# Tuning a minibinder against a CheW-like domain

The starting design is a helical minibinder of 79 residues that lies against a CheW-like domain-containing protein from Bacillaceae.

Target sequence: MKDAFDEFKAVAFKIGSEEFAFHVEQVLSIEKTQRVTVVPAMPKHVQGVINLRGTITPVINLSTLLFSEAESNPHDYSSQRYIVVKYEDKPFALVVDEATDVLDIPHDSIQTNTITDQNIPSYLTGISKLENRLLTILDVDQLLISEASALKHETLNHSLGSVEHEIQHSR

Starting binder: SKEELKELAGVFDLPTFADRIARLRSVSERLGVNFDEPLNALEKLAKEGPPEYNEIINAGIALITSYLSIAAYPALKNQ

Computed backbone of the complex, before any changes:
Amino acid sequence: MKDAFDEFKAVAFKIGSEEFAFHVEQVLSIEKTQRVTVVPAMPKHVQGVINLRGTITPVINLSTLLFSEAESNPHDYSSQRYIVVKYEDKPFALVVDEATDVLDIPHDSIQTNTITDQNIPSYLTGISKLENRLLTILDVDQLLISEASALKHETLNHSLGSVEHEIQHSR
Amino acid sequence: SKEELKELAGVFDLPTFADRIARLRSVSERLGVNFDEPLNALEKLAKEGPPEYNEIINAGIALITSYLSIAAYPALKNQ
């Protein structure tokens, strides 16, 4: 009954010209951006914190975390949003260029078999083809774990941009 | 680990910024996560003392606590 039409609900968003999705269960809210309290000497992708309804919430620029910085600068910063996600009851605000949609993604629209033999980040779970849209599905928990693990190694250099280029370029 | 998560949960129960920063430095070292530069910066702000720095210091303590909490949950919740 409940599994006959396997699909999941997702929050879609853009960084630059690329479209991504998080599983809706991992998203607490979508918020307008607000002034950030900057914390000195943090990694570039960490903008600082906000007070989100009484909870001090780290603000992470997802574009900077996933890519080299040039491709992901928005034309209009007023379209930027926080996608507030949850890891182990702690909120994190991820900055995206635009929140585009909340939609159902059919499991049969997801292609996972083309990425099995590459240095693919653990947080990239698949790519959904929906008519004229290509949505890269990201796992929030694995994304945050990967970021935290990156801080254990000074030379950490995995970025989604490098991996996506290899995926798109590889046959 | 459970011990590091307990220590992180209690950071704001400590009485001073110096105590809180020292706790975070200790946990950071045990987890192998390098926050030396931001911890040094917060420590400097705490020593300089004017109350307008308190918001930045508290923000930094909270931020580093959040990241160390992720590192302290390595494989317990992931499949």

The binder's fourth helix supplies most of the interface. L63 sits among target V39, M42, V46, V49 and P58, Y67 hydrogen-bonds to target E147, and I70 meets target Y87, F92, L144, I145 and A148. On helix 3, P38, A41 and L42 cover the target's P40–M42 loop, while V33 and F35 in the preceding binder loop reach target L151.

Each round changes the parent sequence, meaning the best design so far. Residues belong to the binder unless marked as the target's. All structures and binding effects here are computed, and experiments would be needed to confirm them.

## Round 1: S69->T/P74->E

S69->T/P74->E is predicted to be advantageous. T69 keeps the serine's contact with target K90. Whereas P74 has no steady partner, E74 hydrogen-bonds to target Y87 and touches target I145. Removing a proline may also help the helix, though neither change is tested alone. Both enter the parent sequence.

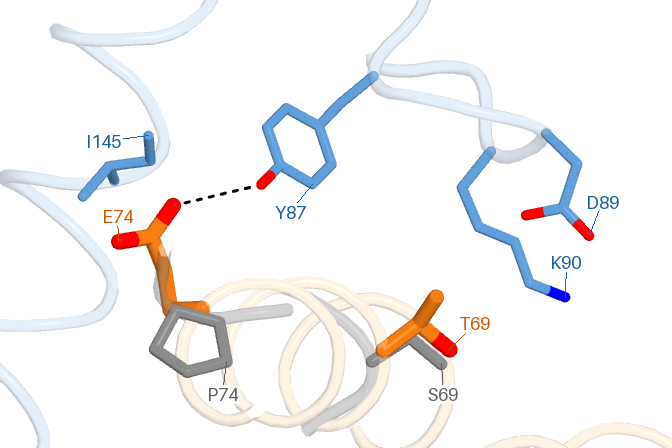
S69->T/P74->E beside target Y87, K90 and I145, with old side chains gray, new ones orange and target residues blue. These views use one predicted model apiece and draw its polar contacts as dashes; the description keeps to bonds found in a majority of the models.

## Round 2: L63->E/E74->A

With L63->E/E74->A, computed binding goes down sharply. E63 stays against target M42, V49 and P58 but loses target V39 and V46, and A74 cannot hydrogen-bond to target Y87. A likely cost is burying a carboxylate among nonpolar side chains. The parent sequence stays.

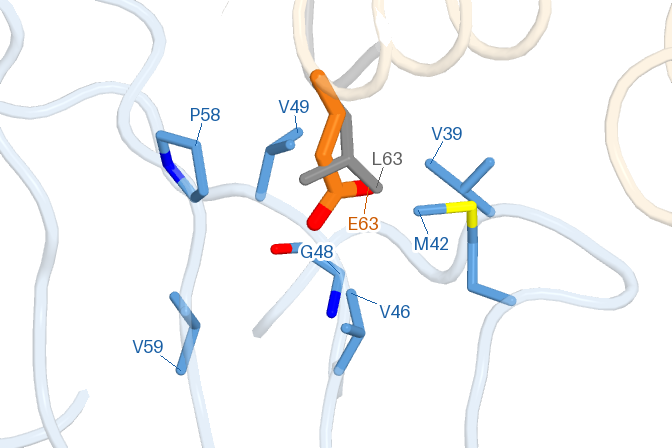
L63->E among target V39, M42, V46, V49 and P58.

## Round 3: F35->R/G60->W

F35->R/G60->W ranks far worse and is dropped. No reliable bound arrangement emerges, leaving only the old contacts as clues. F35 rests on target M42 and L151, a nonpolar setting ill suited to arginine. G60 grazes target V39 and may have no room for an indole ring.

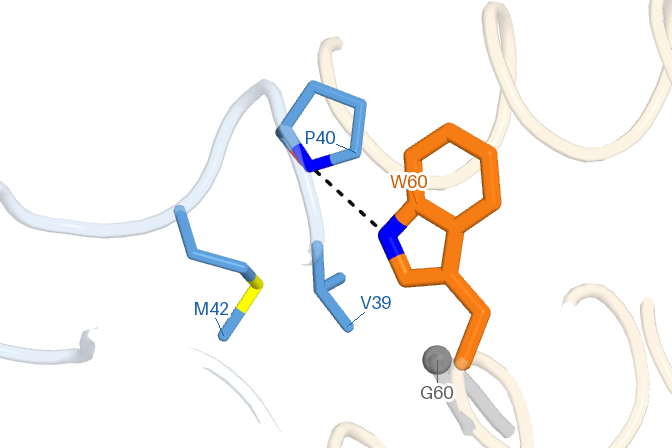
G60->W with target V39, P40 and M42.

## Round 4: N34->T/I70->Y

The pair N34->T/I70->Y is computed to be strongly unfavorable and is discarded. The binder cannot be placed with confidence. In the parent sequence, N34 makes a backbone hydrogen bond to target T155, and I70 occupies the hydrophobic patch around target F92 and L144. Tyrosine may be too large for that site.

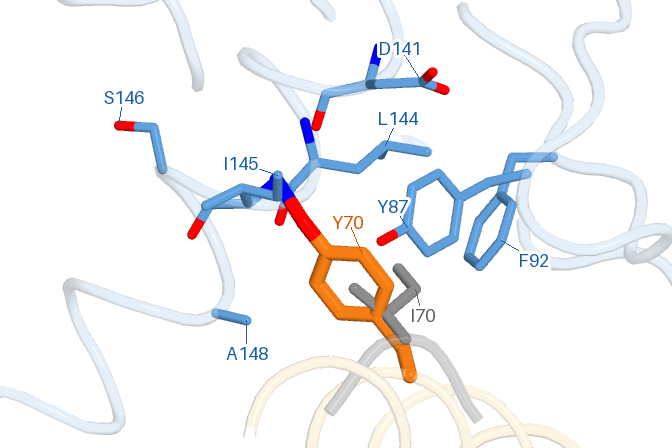
I70->Y with target Y87, F92, L144, I145 and A148.

## Round 5: P38->Y/G60->Y

P38->Y/G60->Y is predicted to be severely damaging. Y38 and Y60 hydrogen-bond to the backbone of target A41 and P40, respectively. However, the binder shifts: its A41 and L42 leave target P40, and A59 leaves target T37. The rings seem to gain their contacts at the expense of the original fit, and neither is kept.

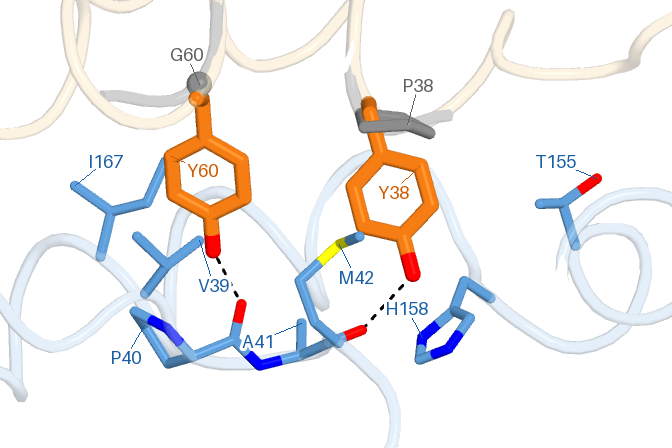
P38->Y/G60->Y near target P40, A41 and M42, with the old binder laid onto the new pose.

## Round 6: P38->Y/A62->L

Computed binding goes down steeply for P38->Y/A62->L, so the parent sequence stands. Y38 adds target P43 to the proline's partners, and L62 reaches target P58 as well as target I56. Yet the same contacts with target P40 and T37 disappear as in round 5, suggesting that added bulk again unseats the binder.

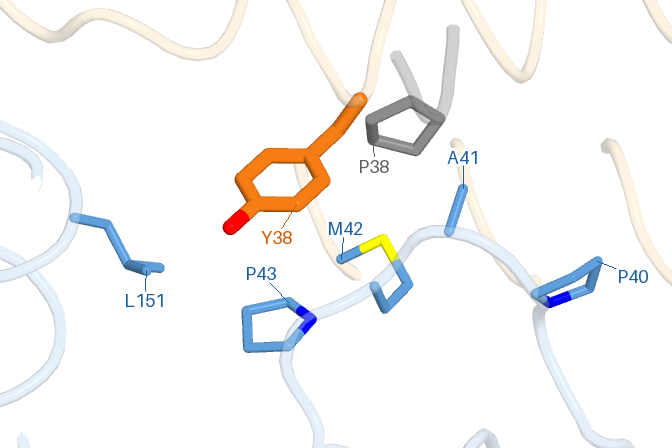
P38->Y beside target P40, A41, M42 and P43.

## Round 7: L45->F/I56->R

L45->F/I56->R ranks worse and is set aside. F45 lies more fully against target P40 than leucine does, while R56 keeps faint contacts with target T37 and V38 but loses the one with target P40. These small differences do not clearly explain the decline.

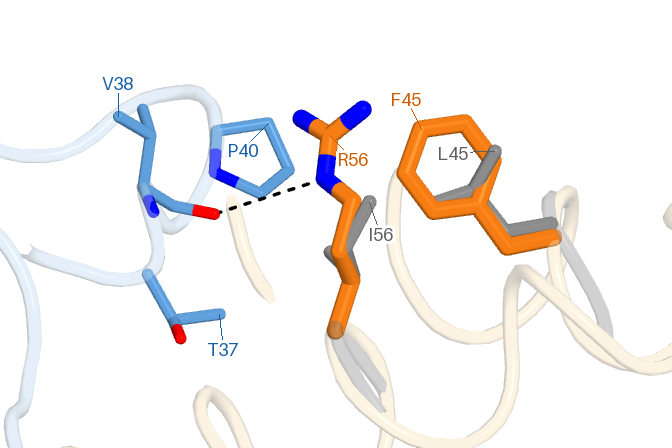
L45->F/I56->R near target T37, V38 and P40.

## Round 8: E37->L/Y73->V

E37->L/Y73->V is predicted to be tolerated, ranking about level with the parent sequence, which is retained. Position 37 only brushes target A41 with either side chain. V73 preserves the contacts with target Y87 and E88, so an aromatic ring appears dispensable here.

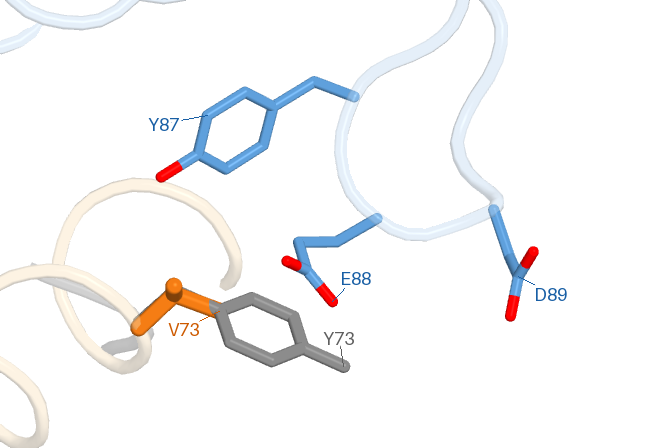
Y73->V beside target Y87, E88 and D89.

## Round 9: L31->W/L63->W

The changes L31->W/L63->W are computed to be highly unfavorable and are not adopted. The variant yields no dependable complex. L31 only skims target K152, whereas L63 is surrounded by nonpolar target residues, making crowding at position 63 a plausible cause.

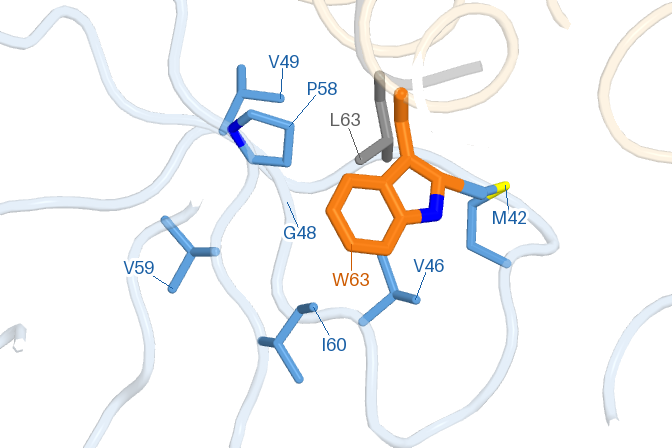
L63->W with target M42, V46, V49, P58 and I60.

## Round 10: I70->L/E74->A

I70->L/E74->A leaves computed binding essentially unchanged, and the parent sequence stays. L70 retains the isoleucine's partners except target I145, which A74 still touches. The hydrogen bond to target Y87 is lost at no evident net cost, pointing to L63->E as the likelier problem in round 2.

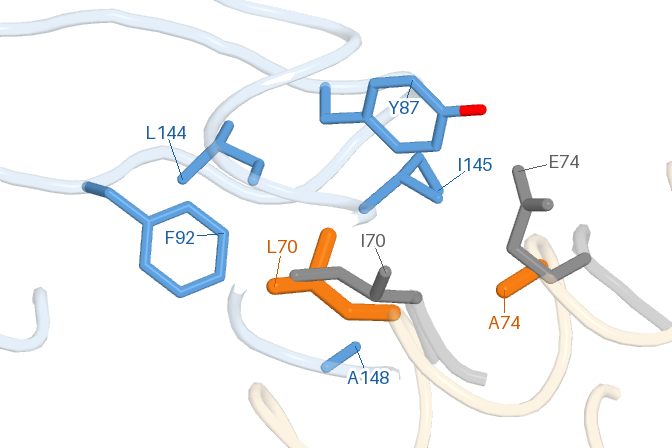
I70->L/E74->A against target Y87, F92, L144, I145 and A148.

## Round 11: V33->T/P38->K

V33->T/P38->K ranks much worse and is rejected. Where this variant would sit is uncertain. In the parent sequence, V33 leans on target L151 and K152, and P38 on target A41 and M42. Both changes bring polar groups to largely nonpolar contacts, so either could be responsible.

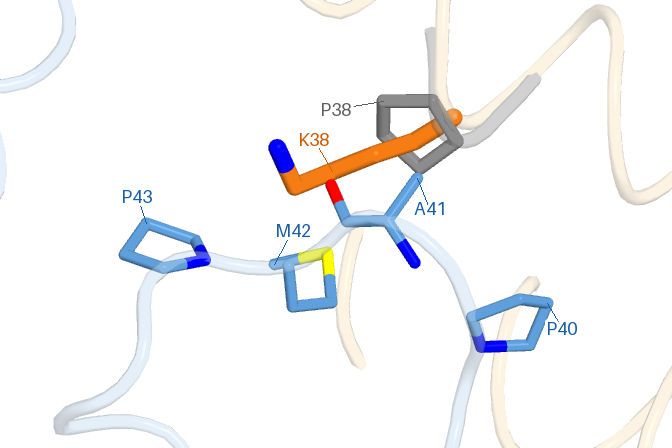
P38->K near target P40, A41, M42 and P43, with the variant laid onto the earlier design's pose.

## Round 12: G32->T/G60->M

G32->T/G60->M is predicted to be very damaging and goes no further. Position 32 remains at the fringe of target K152. M60 presses against target V39 and P40, while A41 and L42 lose target P40 and A59 loses target T37. As in round 5, a side chain at position 60 may wedge the surfaces apart.

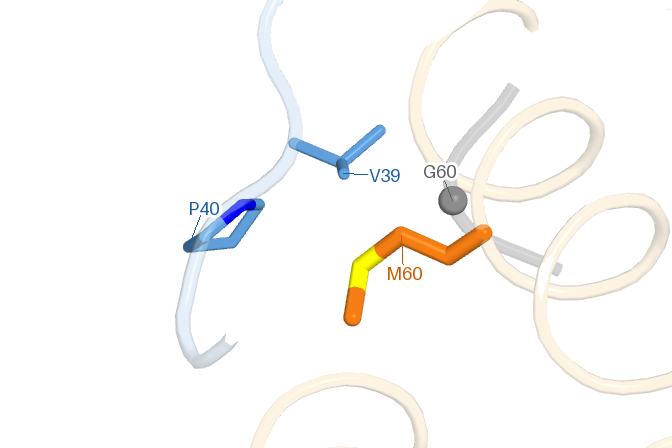
G60->M beside target V39 and P40.

## Round 13: P50->K/Y67->F

With P50->K/Y67->F, computed binding goes up. Position 50 has no lasting contact with the target before or after. F67 gives up the hydrogen bond to target E147 and the contact with target L151, but gains target M42 and I60. This mostly hydrophobic site may prefer a ring without a hydroxyl, although K50 could contribute indirectly. Both changes join the parent sequence.

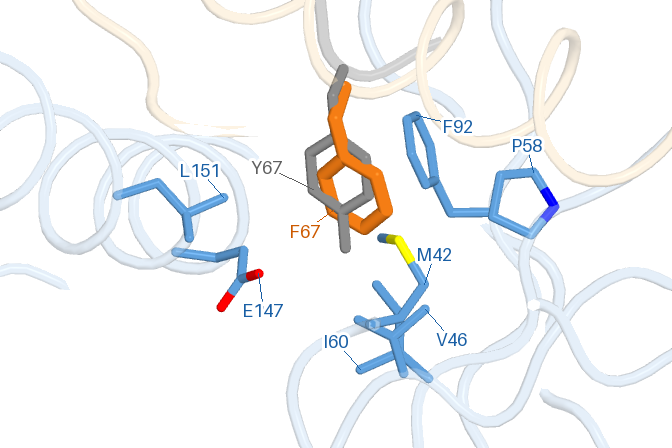
Y67->F among target M42, V46, I60, E147 and L151.

## Round 14: L42->Q/S66->N

L42->Q/S66->N is computed to be unfavorable and is left behind. N66 keeps target P58 and F92, adds target K90 and hydrogen-bonds to the backbone of target P91. Meanwhile, Q42 holds target P40 only loosely and A41 loses it. The lost nonpolar packing may outweigh the new bond.

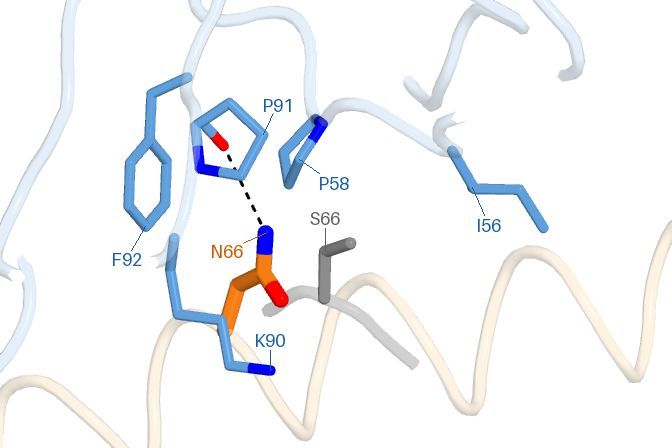
S66->N near target P58, K90, P91 and F92.

## Round 15: N34->Y/F67->D

N34->Y/F67->D ranks far worse than the parent sequence, which remains in place. Y34 loses the backbone hydrogen bond to target T155. D67 forfeits the ring's contacts with target M42, V46 and I60 and puts a negative charge near target E147, probably adding repulsion to the loss of packing.

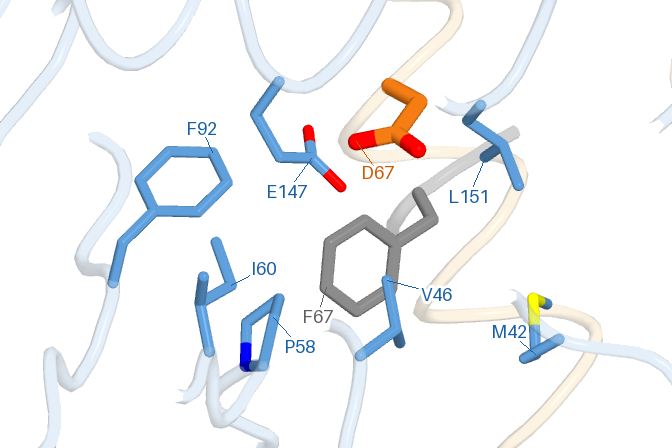
F67->D with target M42, V46, I60 and E147.

## Round 16: I56->T/A59->G

I56->T/A59->G is computed to be favorable. T56, like isoleucine, only skims the target's T37–P40 stretch, and G59 gives up alanine's packing against target T37 and V49. Elsewhere, E55 settles against target T37, and the E74 hydrogen bond to target Y87 reappears. Smaller residues may let the helix seat better, though the contacts leave this uncertain. The parent sequence takes both changes.

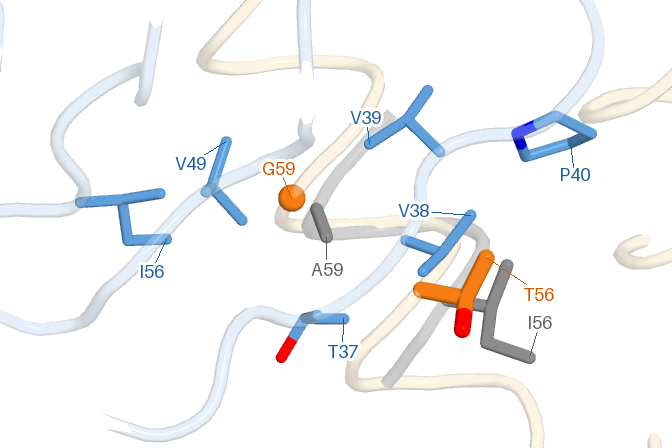
I56->T/A59->G facing target T37, V39, P40, V49 and I56.

## Round 17: V33->F/N34->L

V33->F/N34->L ranks about the same as the parent sequence and is not carried forward. F33 trades target L151 for target A148 while keeping target K152. L34 meets target L156 in place of faint contacts with target L151 and T155. The loop apparently accepts different nonpolar contacts without benefiting from them.

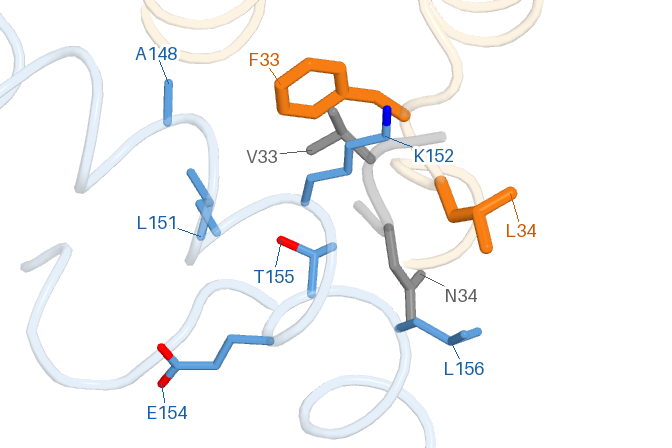
V33->F/N34->L along target A148, L151, K152 and L156.

## What this target wants from a binder

The best design comes from round 16 and carries P50->K/I56->T/A59->G/Y67->F/S69->T/P74->E. It ranks far better than the start, and its interface is predicted with confidence.

Final binder: SKEELKELAGVFDLPTFADRIARLRSVSERLGVNFDEPLNALEKLAKEGKPEYNETINGGIALITSFLTIAAYEALKNQ

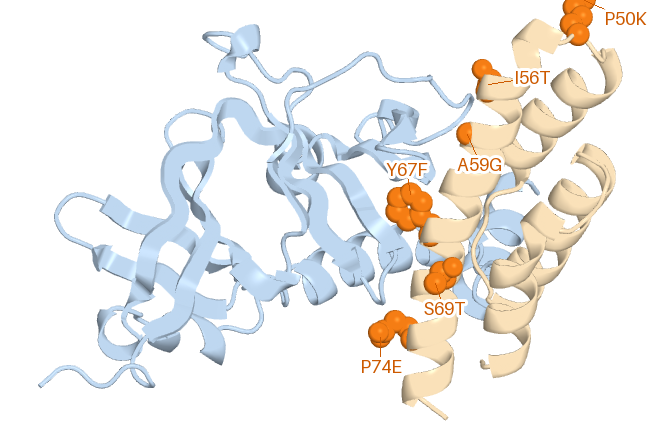
The final complex, with the target pale blue, the binder pale orange and side chains that differ from the start as orange spheres.

The predictions favor a closely fitted hydrophobic face on helix 4. Leucine at position 63 suits the patch around target M42, V49 and P58, phenylalanine at 67 suits target V46 and I60, and isoleucine or leucine at 70 suits target Y87, F92 and L144. Nonpolar residues at 33 and 35 extend this face toward target L151, while P38, A41 and L42 cover the target's P40–M42 loop.

Small residues are favored where helix 4 passes target T37–P40, with threonine at 56 and glycine at 59 and 60. Positions 73 and 74 are more permissive. Because the changes come in pairs, these individual preferences remain inferences.

The predictions disfavor acidic residues at 63 or 67, large aromatics at 63 or 70, bulk at 38 or 60, and positive charge at 35 or 38. They also favor preserving the packing around target P40 over gaining hydrogen bonds at its expense.